# Fitting a minibinder to ADP-ribosylation/crystallin J1

This site on the bacterial protein ADP-ribosylation/crystallin J1 poses a problem of mixed chemistry. Aromatic rings sit among acidic, basic and polar side chains, many of them on loops. A binder has to cover the greasy surfaces while compensating any polar group that it takes out of water.

The target sequence is: MTKTTTLYRPVGPKELALIEASGFRSFPPRLPDQPIFYPVTNEDYAIQIARDWNVPASGSGFVTRFQVESDFLKQYPPRVVGSKVHEELWIPAEALDEFNRHIIGLIEVTHRFGK

The starting design, a 79-residue minibinder, is: MRELLRRRLDQMLGSFPLEDLEEVARSPQRVRDLVMRLIDMSQNEGLDVGGLTDEMIEFVKRVLDEFVEERRREEAARR

Here is the predicted structure of the unmutated complex.
């Protein structure tokens, strides 16, 4: 039986559309100048980004929530940026396909901001 | 776009204790890390925030230095 870890990612409307196109199963691949995918471990941090960055930048913002196999995540220890509530993982772009395959269930939208 | 990036930086930096801000300001690697997080937030939205360039690093470093100085003055005034 595999334990899961809950992670969050704040997204704008275009990234959400790509997630929807995957059937809510995967995050889109990174562009070449984007070597790291940054999911976060704290929902309030994701809310802060979605509300305060994605809305003014893109018109709307969304918090996504998903579960990943905990054993897979052992190789990506959490990193604290600033205060302890600003904890994130650093997933290399080349590992994102594998990361997506370890998502258990569907990516859920838990908060919607803007409009 | 630079105004929006500045506001996001102010929000991110406001969560740091002053001592940590001073350490980030002295660390070229941590400045680059901040730049990379800003770039990540824009990737799939078609926003041109810039890349990991010298100009972007200098922008972030300047904002950080200004923020540290402002926080030092505020903390000194509370005494």
């Amino acid at each position: 039986m595999t334990k899961t870890t809950t992670l969050y990612r704040p997204v704008g409307p275009k990234e959400l559309a790509l997630i929807e196109a995957s059937g809510f199963r995967s995050f889109p691949p990174r562009l070449p100048d984007q070597p790291i995918f940054y999911p976060v471990t704290n929902e309030d941090y994701a809310i802060q980004i979605a509300r305060d960055w994605n809305v003014p930048a893109s018109g709307s913002g969304f918090v996504t929530r998903f579960q990943v196999e905990s054993d897979f995540l052992k190789q990506y220890p959490p990193r604290v940026v600033g205060s302890k509530v600003h904890e994130e993982l650093w997933i290399p772009a080349e590992a994102l396909d594998e990361f997506n395959r370890h998502i258990i269930g569907l990516i859920e939208v838990t908060h919607r901001f803007g409009k | 776009m630079r105004e929006l990036l500045r506001r996001r930086l102010d929000q991110m930096l406001g969560s740091f204790p002053l001592e940590d801000l001073e350490e980030v300001a002295r660390s070229p690697q941590r400045v680059r890390d901040l730049v990379m997080r800003l770039i990540d937030m824009s990737q799939n939205e078609g926003l041109d925030v810039g890349g990991l360039t010298d100009e972007m690093i200098e922008f972030v470093k300047r904002v950080l230095d200004e923020f540290v100085e402002e926080r030092r003055r505020e903390e000194a005034a509370r005494r």

All structures and binding effects described here are computed predictions, not laboratory measurements. Each mutant is made from, and compared with, the best design so far, which we call the baseline.

## Helix 3 and the surface around the target's Tyr38

R37H replaces the binder's Arg37, which lies against the target's Tyr38 and Glu88 and forms a salt bridge with the latter. The swap appears to impair predicted binding severely, and the mutant has no reliable placement on the target. Histidine is shorter than arginine and mostly neutral, so it probably cannot sustain the charge pair.

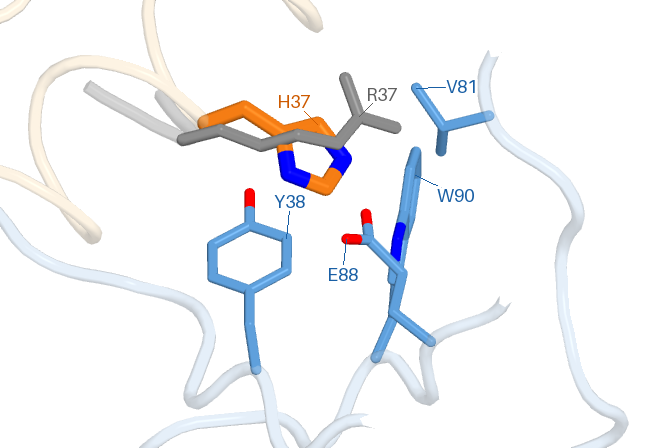
R37H laid onto the baseline pose, with the old side chain in gray, the new one in orange and the target's Tyr38, Val81, Glu88 and Trp90 in blue. Throughout, dashed lines are the polar contacts of just the one model drawn; some don't hold up in repeat predictions, and the text doesn't count them.

Q43H changes a helix 3 glutamine that rests on the target's Gln34. With this swap, interaction with the target is predicted to be essentially unaffected. The histidine keeps that contact and hydrogen-bonds to the target's Asp33, but the binder's Asp48 also comes close to that acid. Attraction and repulsion may cancel, and the baseline keeps Gln43.

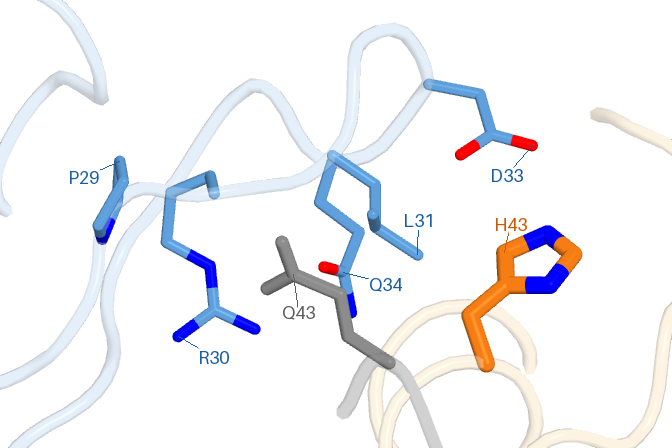
Q43H beside the target's Arg30, Asp33 and Gln34.

M36A trims a helix 3 methionine that only grazes the target's Pro35 and Tyr38. Predicted affinity decreases, and the binding geometry becomes uncertain. Even light cover over those two rings may be worth having, and alanine offers very little.

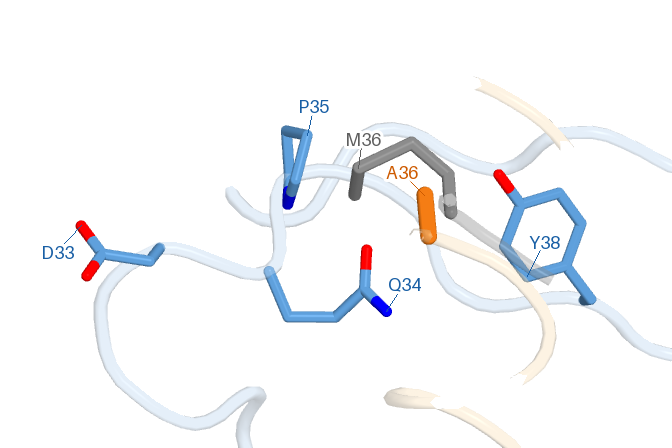
M36A near the target's Gln34, Pro35 and Tyr38.

D40T/N44M alters two positions a helical turn apart. The binder's Asp40 forms a salt bridge with the target's Arg30, makes a backbone hydrogen bond to its Gln34 and leans on its Tyr38. The binder's Asn44 just reaches the target's Glu15 and Arg30. Against the baseline, the pair likely loses heavily on predicted binding. No dependable complex emerges. Removing the charge opposite Arg30 is a plausible cause, though the two swaps cannot be separated here.

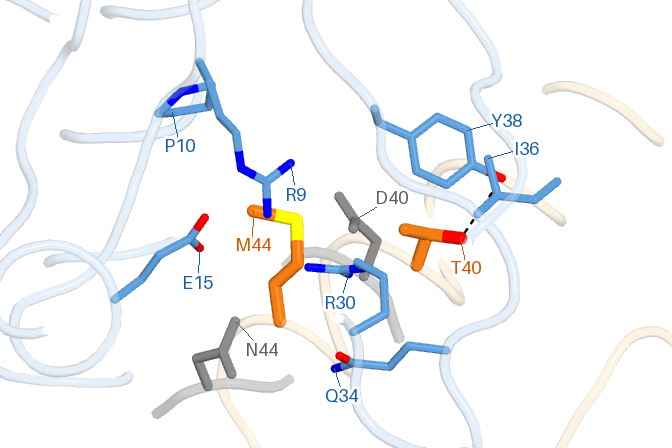
D40T/N44M with the target's Glu15, Arg30, Gln34 and Tyr38.

## The rim of the interface

L47P sits in the loop after helix 3, where leucine brushes the target's Ala57. The mutant is expected to bind less avidly than the baseline, and its position on the target is unresolved. Proline restricts the backbone and removes an amide hydrogen, which may distort this loop.

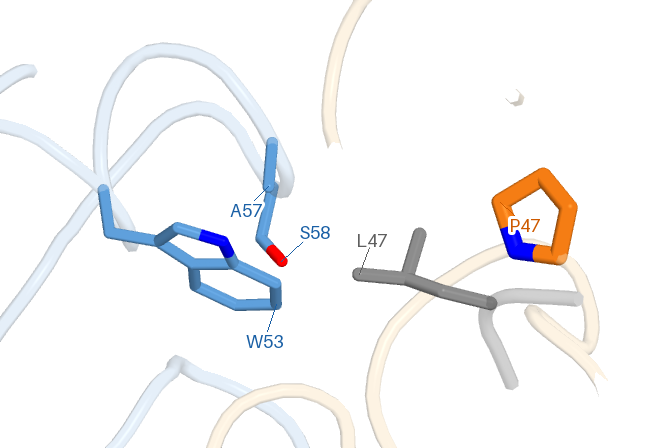
L47P near the target's Trp53, Ala57 and Ser58.

M1Y puts an aromatic ring at the binder's N-terminus, where methionine has no lasting contact with the target. The swap appears to impair modelled binding. The mutant cannot be placed with confidence, and the contacts offer no explanation.

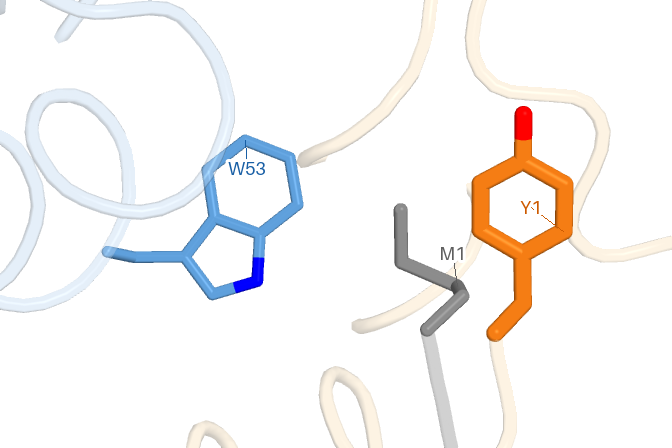
M1Y with the target's Trp53.

I39V removes one carbon from a helix 3 residue that has no consistent partner on the target. Interaction is predicted to be disfavoured, with no clear bound arrangement. Isoleucine might support the binder's own packing, but the interface does not account for the result.

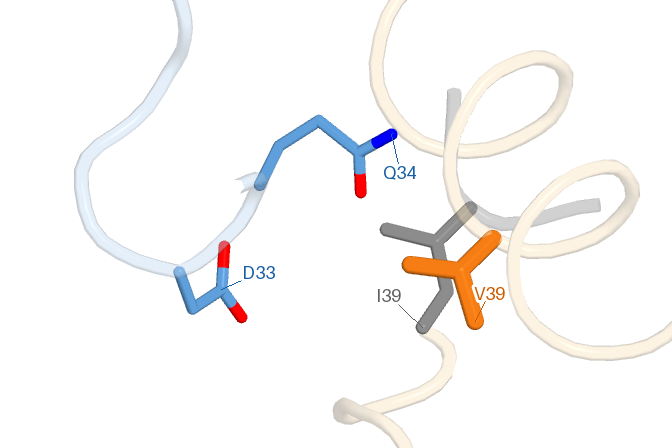
I39V with the target's Asp33 and Gln34.

## The polar side chains of helix 3

D40W exchanges the binder's aspartate, the partner of the target's Arg30, Gln34 and Tyr38, for tryptophan. Computed affinity falls sharply, and no trustworthy pose remains. A large neutral ring cannot form the salt bridge and may crowd the site. Both mutants lacking Asp40 fare very badly, consistent with a need for a small acid here.

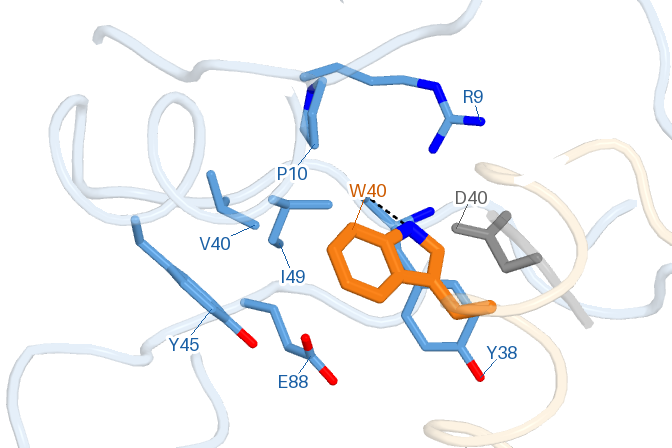
D40W among the target's Arg9, Tyr38, Tyr45, Ile49 and Glu88.

N44D turns the binder's amide near the target's Glu15 and Arg30 into an acid of almost the same shape. Against the baseline, it likely loses by a wide margin on predicted binding. The new contacts are uncertain, but with size unchanged, charge is the natural suspect. Aspartate may repel Glu15, and it gives up asparagine's side-chain hydrogen bond donor.

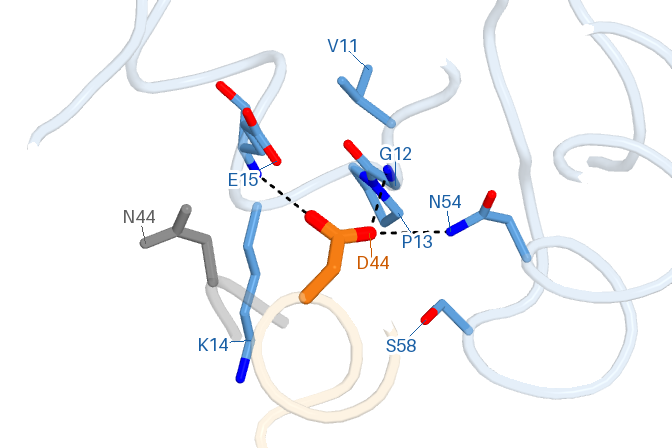
N44D near the target's Gly12, Pro13, Lys14 and Glu15.

R37A/E45Y removes the arginine that pairs with the target's Glu88 and replaces the binder's Glu45, which skims the target's Gly12 and Ser58. This mutant is expected to bind far less avidly than the baseline, and it finds no convincing pose. The missing salt bridge fits the R37H result, although the tyrosine may contribute too.

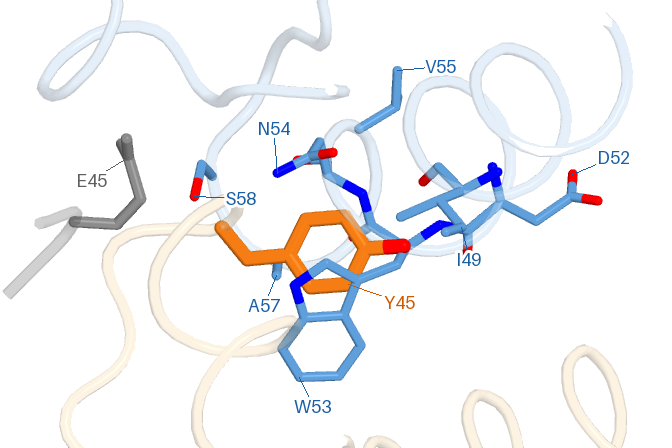
E45Y laid onto the baseline pose, near the target's Trp53, Asn54, Ala57 and Ser58.

M36V/E45W changes two light contacts: the binder's Met36 by the target's Pro35 and Tyr38, and the binder's Glu45 by the target's Gly12 and Ser58. The pair appears to impair predicted binding and leaves the complex poorly defined. Valine is a weak helix former and tryptophan is bulky, so either could be responsible.

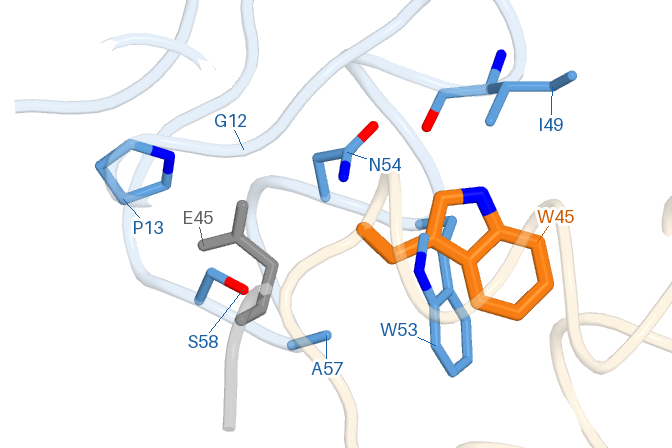
E45W laid onto the baseline pose, near the target's Gly12, Pro13, Trp53 and Ser58.

R7V/E45Y combines tyrosine at that same lightly engaged position with a swap on helix 1, where Arg7 makes no stable target contact. Interaction is predicted to be strongly disfavoured, again without a reliable placement. All three mutants with a ring at position 45 lose, which suggests a poor fit, but each also carries a second swap.

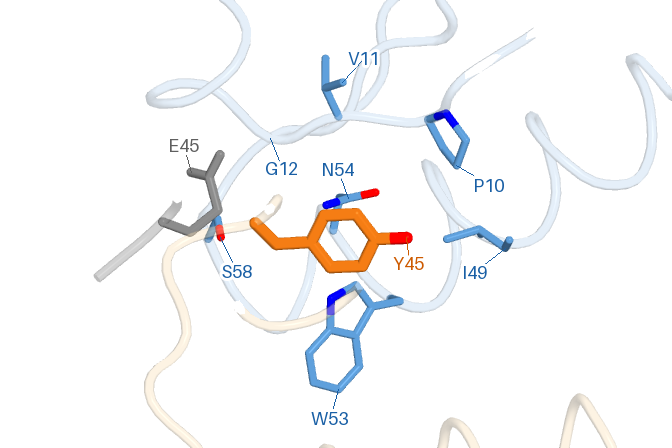
E45Y laid onto the baseline pose, near the target's Gly12, Ile49, Trp53 and Ser58.

## Facing the target's Gly82 loop and Trp53 helix

F16A removes a ring from the loop after the binder's helix 1, where it lies against the target's Gly82. Predicted affinity increases, and this mutant replaces the starting design as the baseline.

Ala16 has no persistent target contact, but new ones appear elsewhere. The binder's Arg8 and Asn44 hydrogen-bond to the target's Gln48 and Glu15, respectively, and the binder's Glu45 meets the target's Pro13. The bulky ring may have kept the rest of the binder from settling into place.

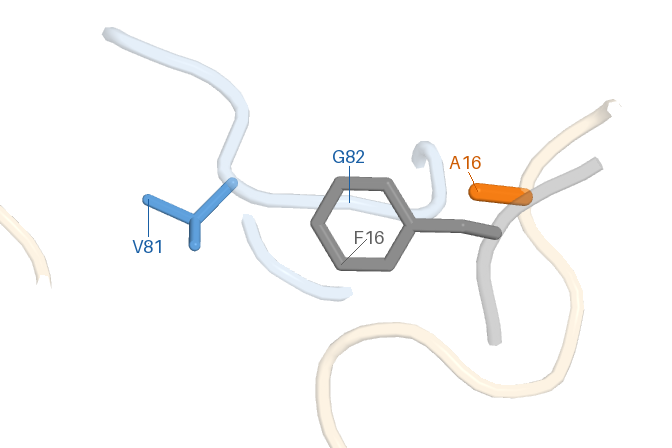
F16A opposite the target's Val81 and Gly82.

M41F replaces a helix 3 methionine that, in this baseline, rests on the target's Trp53 and makes a backbone hydrogen bond to it. Against the baseline, the swap likely loses on predicted binding. Phenylalanine contacts both Ile49 and Trp53 of the target, but the backbone bond disappears, as does the bond from the binder's Arg8 to the target's Gln48. In this setting, the rigid ring seems to fit only at the expense of polar contacts.

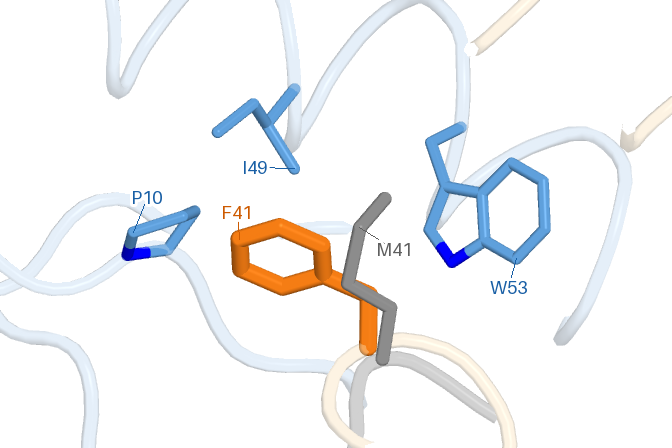
M41F with the target's Pro10, Ile49 and Trp53.

R37D reverses the charge of the binder's arginine, which still touches the target's Tyr38 and pairs with its Glu88. The mutant is expected to bind much less avidly than the baseline, and no credible complex results. An acid here probably turns attraction to Glu88 into repulsion. Like histidine and alanine, it lacks arginine's long, positively charged side chain.

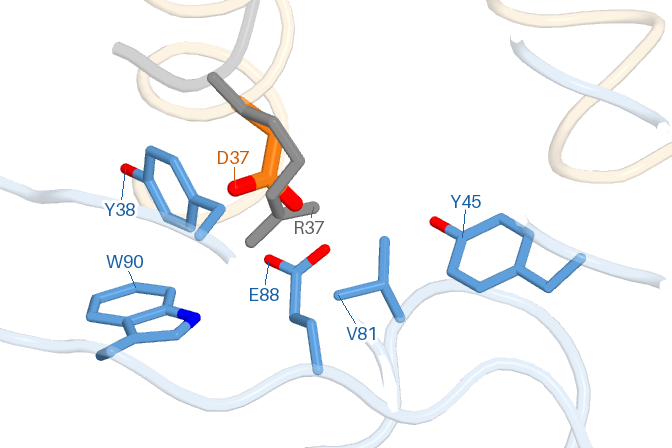
R37D near the target's Tyr38, Val81, Glu88 and Trp90.

L47F enlarges the binder's loop leucine, which now sits against the target's Ala57. The swap appears to impair computed binding. The ring keeps that contact, while the binder's Arg8 gains contacts with the target's Tyr45 and Ile49, and the binder's Met36 with the target's Gln34.

However, the binder's Gln11 and Asp33 lose their packing against the target's Asp52 and Trp90, respectively, and the backbone bond from the binder's Met41 to the target's Trp53 breaks. The larger residue may shift the binder into a less favourable position.

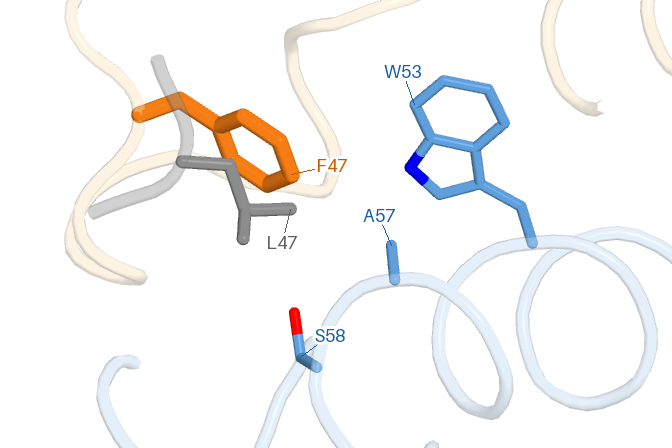
L47F beside the target's Trp53, Ala57 and Ser58.

A16E/V35A puts an acid in the loop after helix 1 and shortens a side chain on helix 3. Neither old residue holds a regular contact with the target. Interaction is predicted to be strongly favoured, and both swaps enter the baseline.

Glu16 nestles against the target's Ser83 and hydrogen-bonds to it, while Ala35 stays out of steady contact. The binder's Met12 gains a backbone-to-backbone bond with that serine, and the binder's Leu13 meets the target's Gly82. The binder's Gln11 trades packing on the target's Gln48 and a bond to its Asp52 for a backbone bond to Gln48, and the binder's Leu4 leaves the target's Pro56. A flexible polar side chain plausibly suits the Ser83 loop, but Ala35 could also help by changing the binder's internal packing, so neither swap gets sole credit.

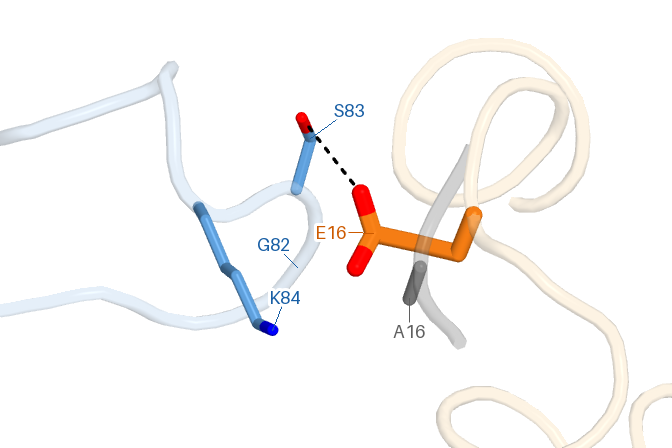
A16E with the target's Gly82, Ser83 and Lys84.

M41F is now made on the baseline carrying Glu16 and Ala35. Here the methionine touches the target's Ile49 and Trp53 and has its backbone bond to Trp53. Predicted affinity increases, and the swap is kept.

This time phenylalanine preserves both the packing and the hydrogen bond. The binder's Met12 adds a backbone bond to the target's His86, while the binder's Leu13 leaves the target's Gly82. The same swap thus has opposite effects in two backgrounds, perhaps because the ring pays off only when the surrounding hydrogen bonds survive.

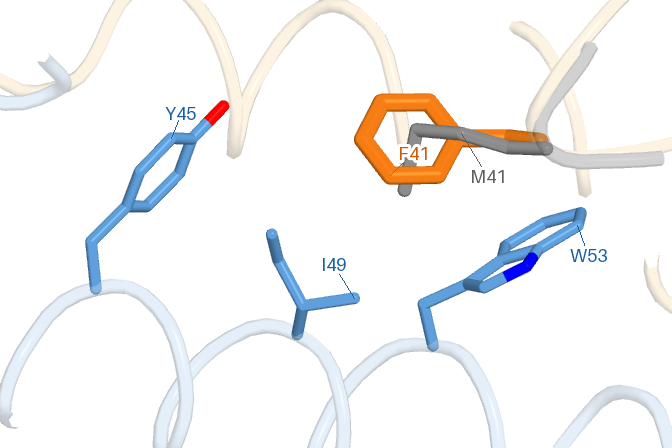
M41F with the target's Tyr45, Ile49 and Trp53.

## The interface as a whole

The best design overall is F16E/V35A/M41F relative to the start. It is predicted to bind far better than the starting design, and its interface is modelled with confidence.

Its sequence is: MRELLRRRLDQMLGSEPLEDLEEVARSPQRVRDLAMRLIDFSQNEGLDVGGLTDEMIEFVKRVLDEFVEERRREEAARR

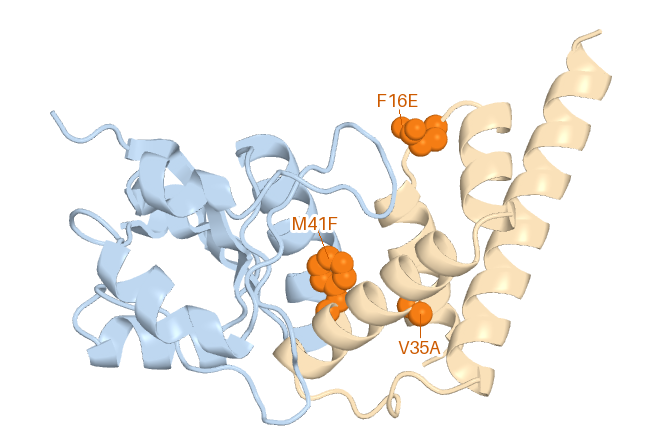
The whole final complex, with the target in pale blue, the binder in pale orange and the side chains that differ from the start as orange spheres.

The predictions favour a binder whose helix 3 matches the target's charges. Arg37 pairs with the target's Glu88 and Asp40 with the target's Arg30, and both cover the target's Tyr38. Binder position 44 suits a neutral amide, which in the final model hydrogen-bonds to the target's Arg30 and Gln34.

Around the target's Trp53, the favoured design gathers its Leu4, Arg8, Phe41, Glu45 and Leu47, with Glu45 also bonding to the target's Asn54 and Ser58. Position 41 suits a hydrophobic side chain that leaves the backbone bond to Trp53 intact, and phenylalanine beats methionine only in the background with Glu16 and Ala35. At the target's Ser83 and Lys84, the contacts are largely polar, supplied by the binder's Glu16, Asp20 and Met12 backbone.

On the binder, the predictions argue against losing the charge at 37 or 40, an acid at 44, phenylalanine at 16, proline or phenylalanine at 47 and, less certainly, an aromatic at 45. They also favour keeping Met1, Met36 and Ile39, a reminder that a residue with little target contact is not necessarily free to change.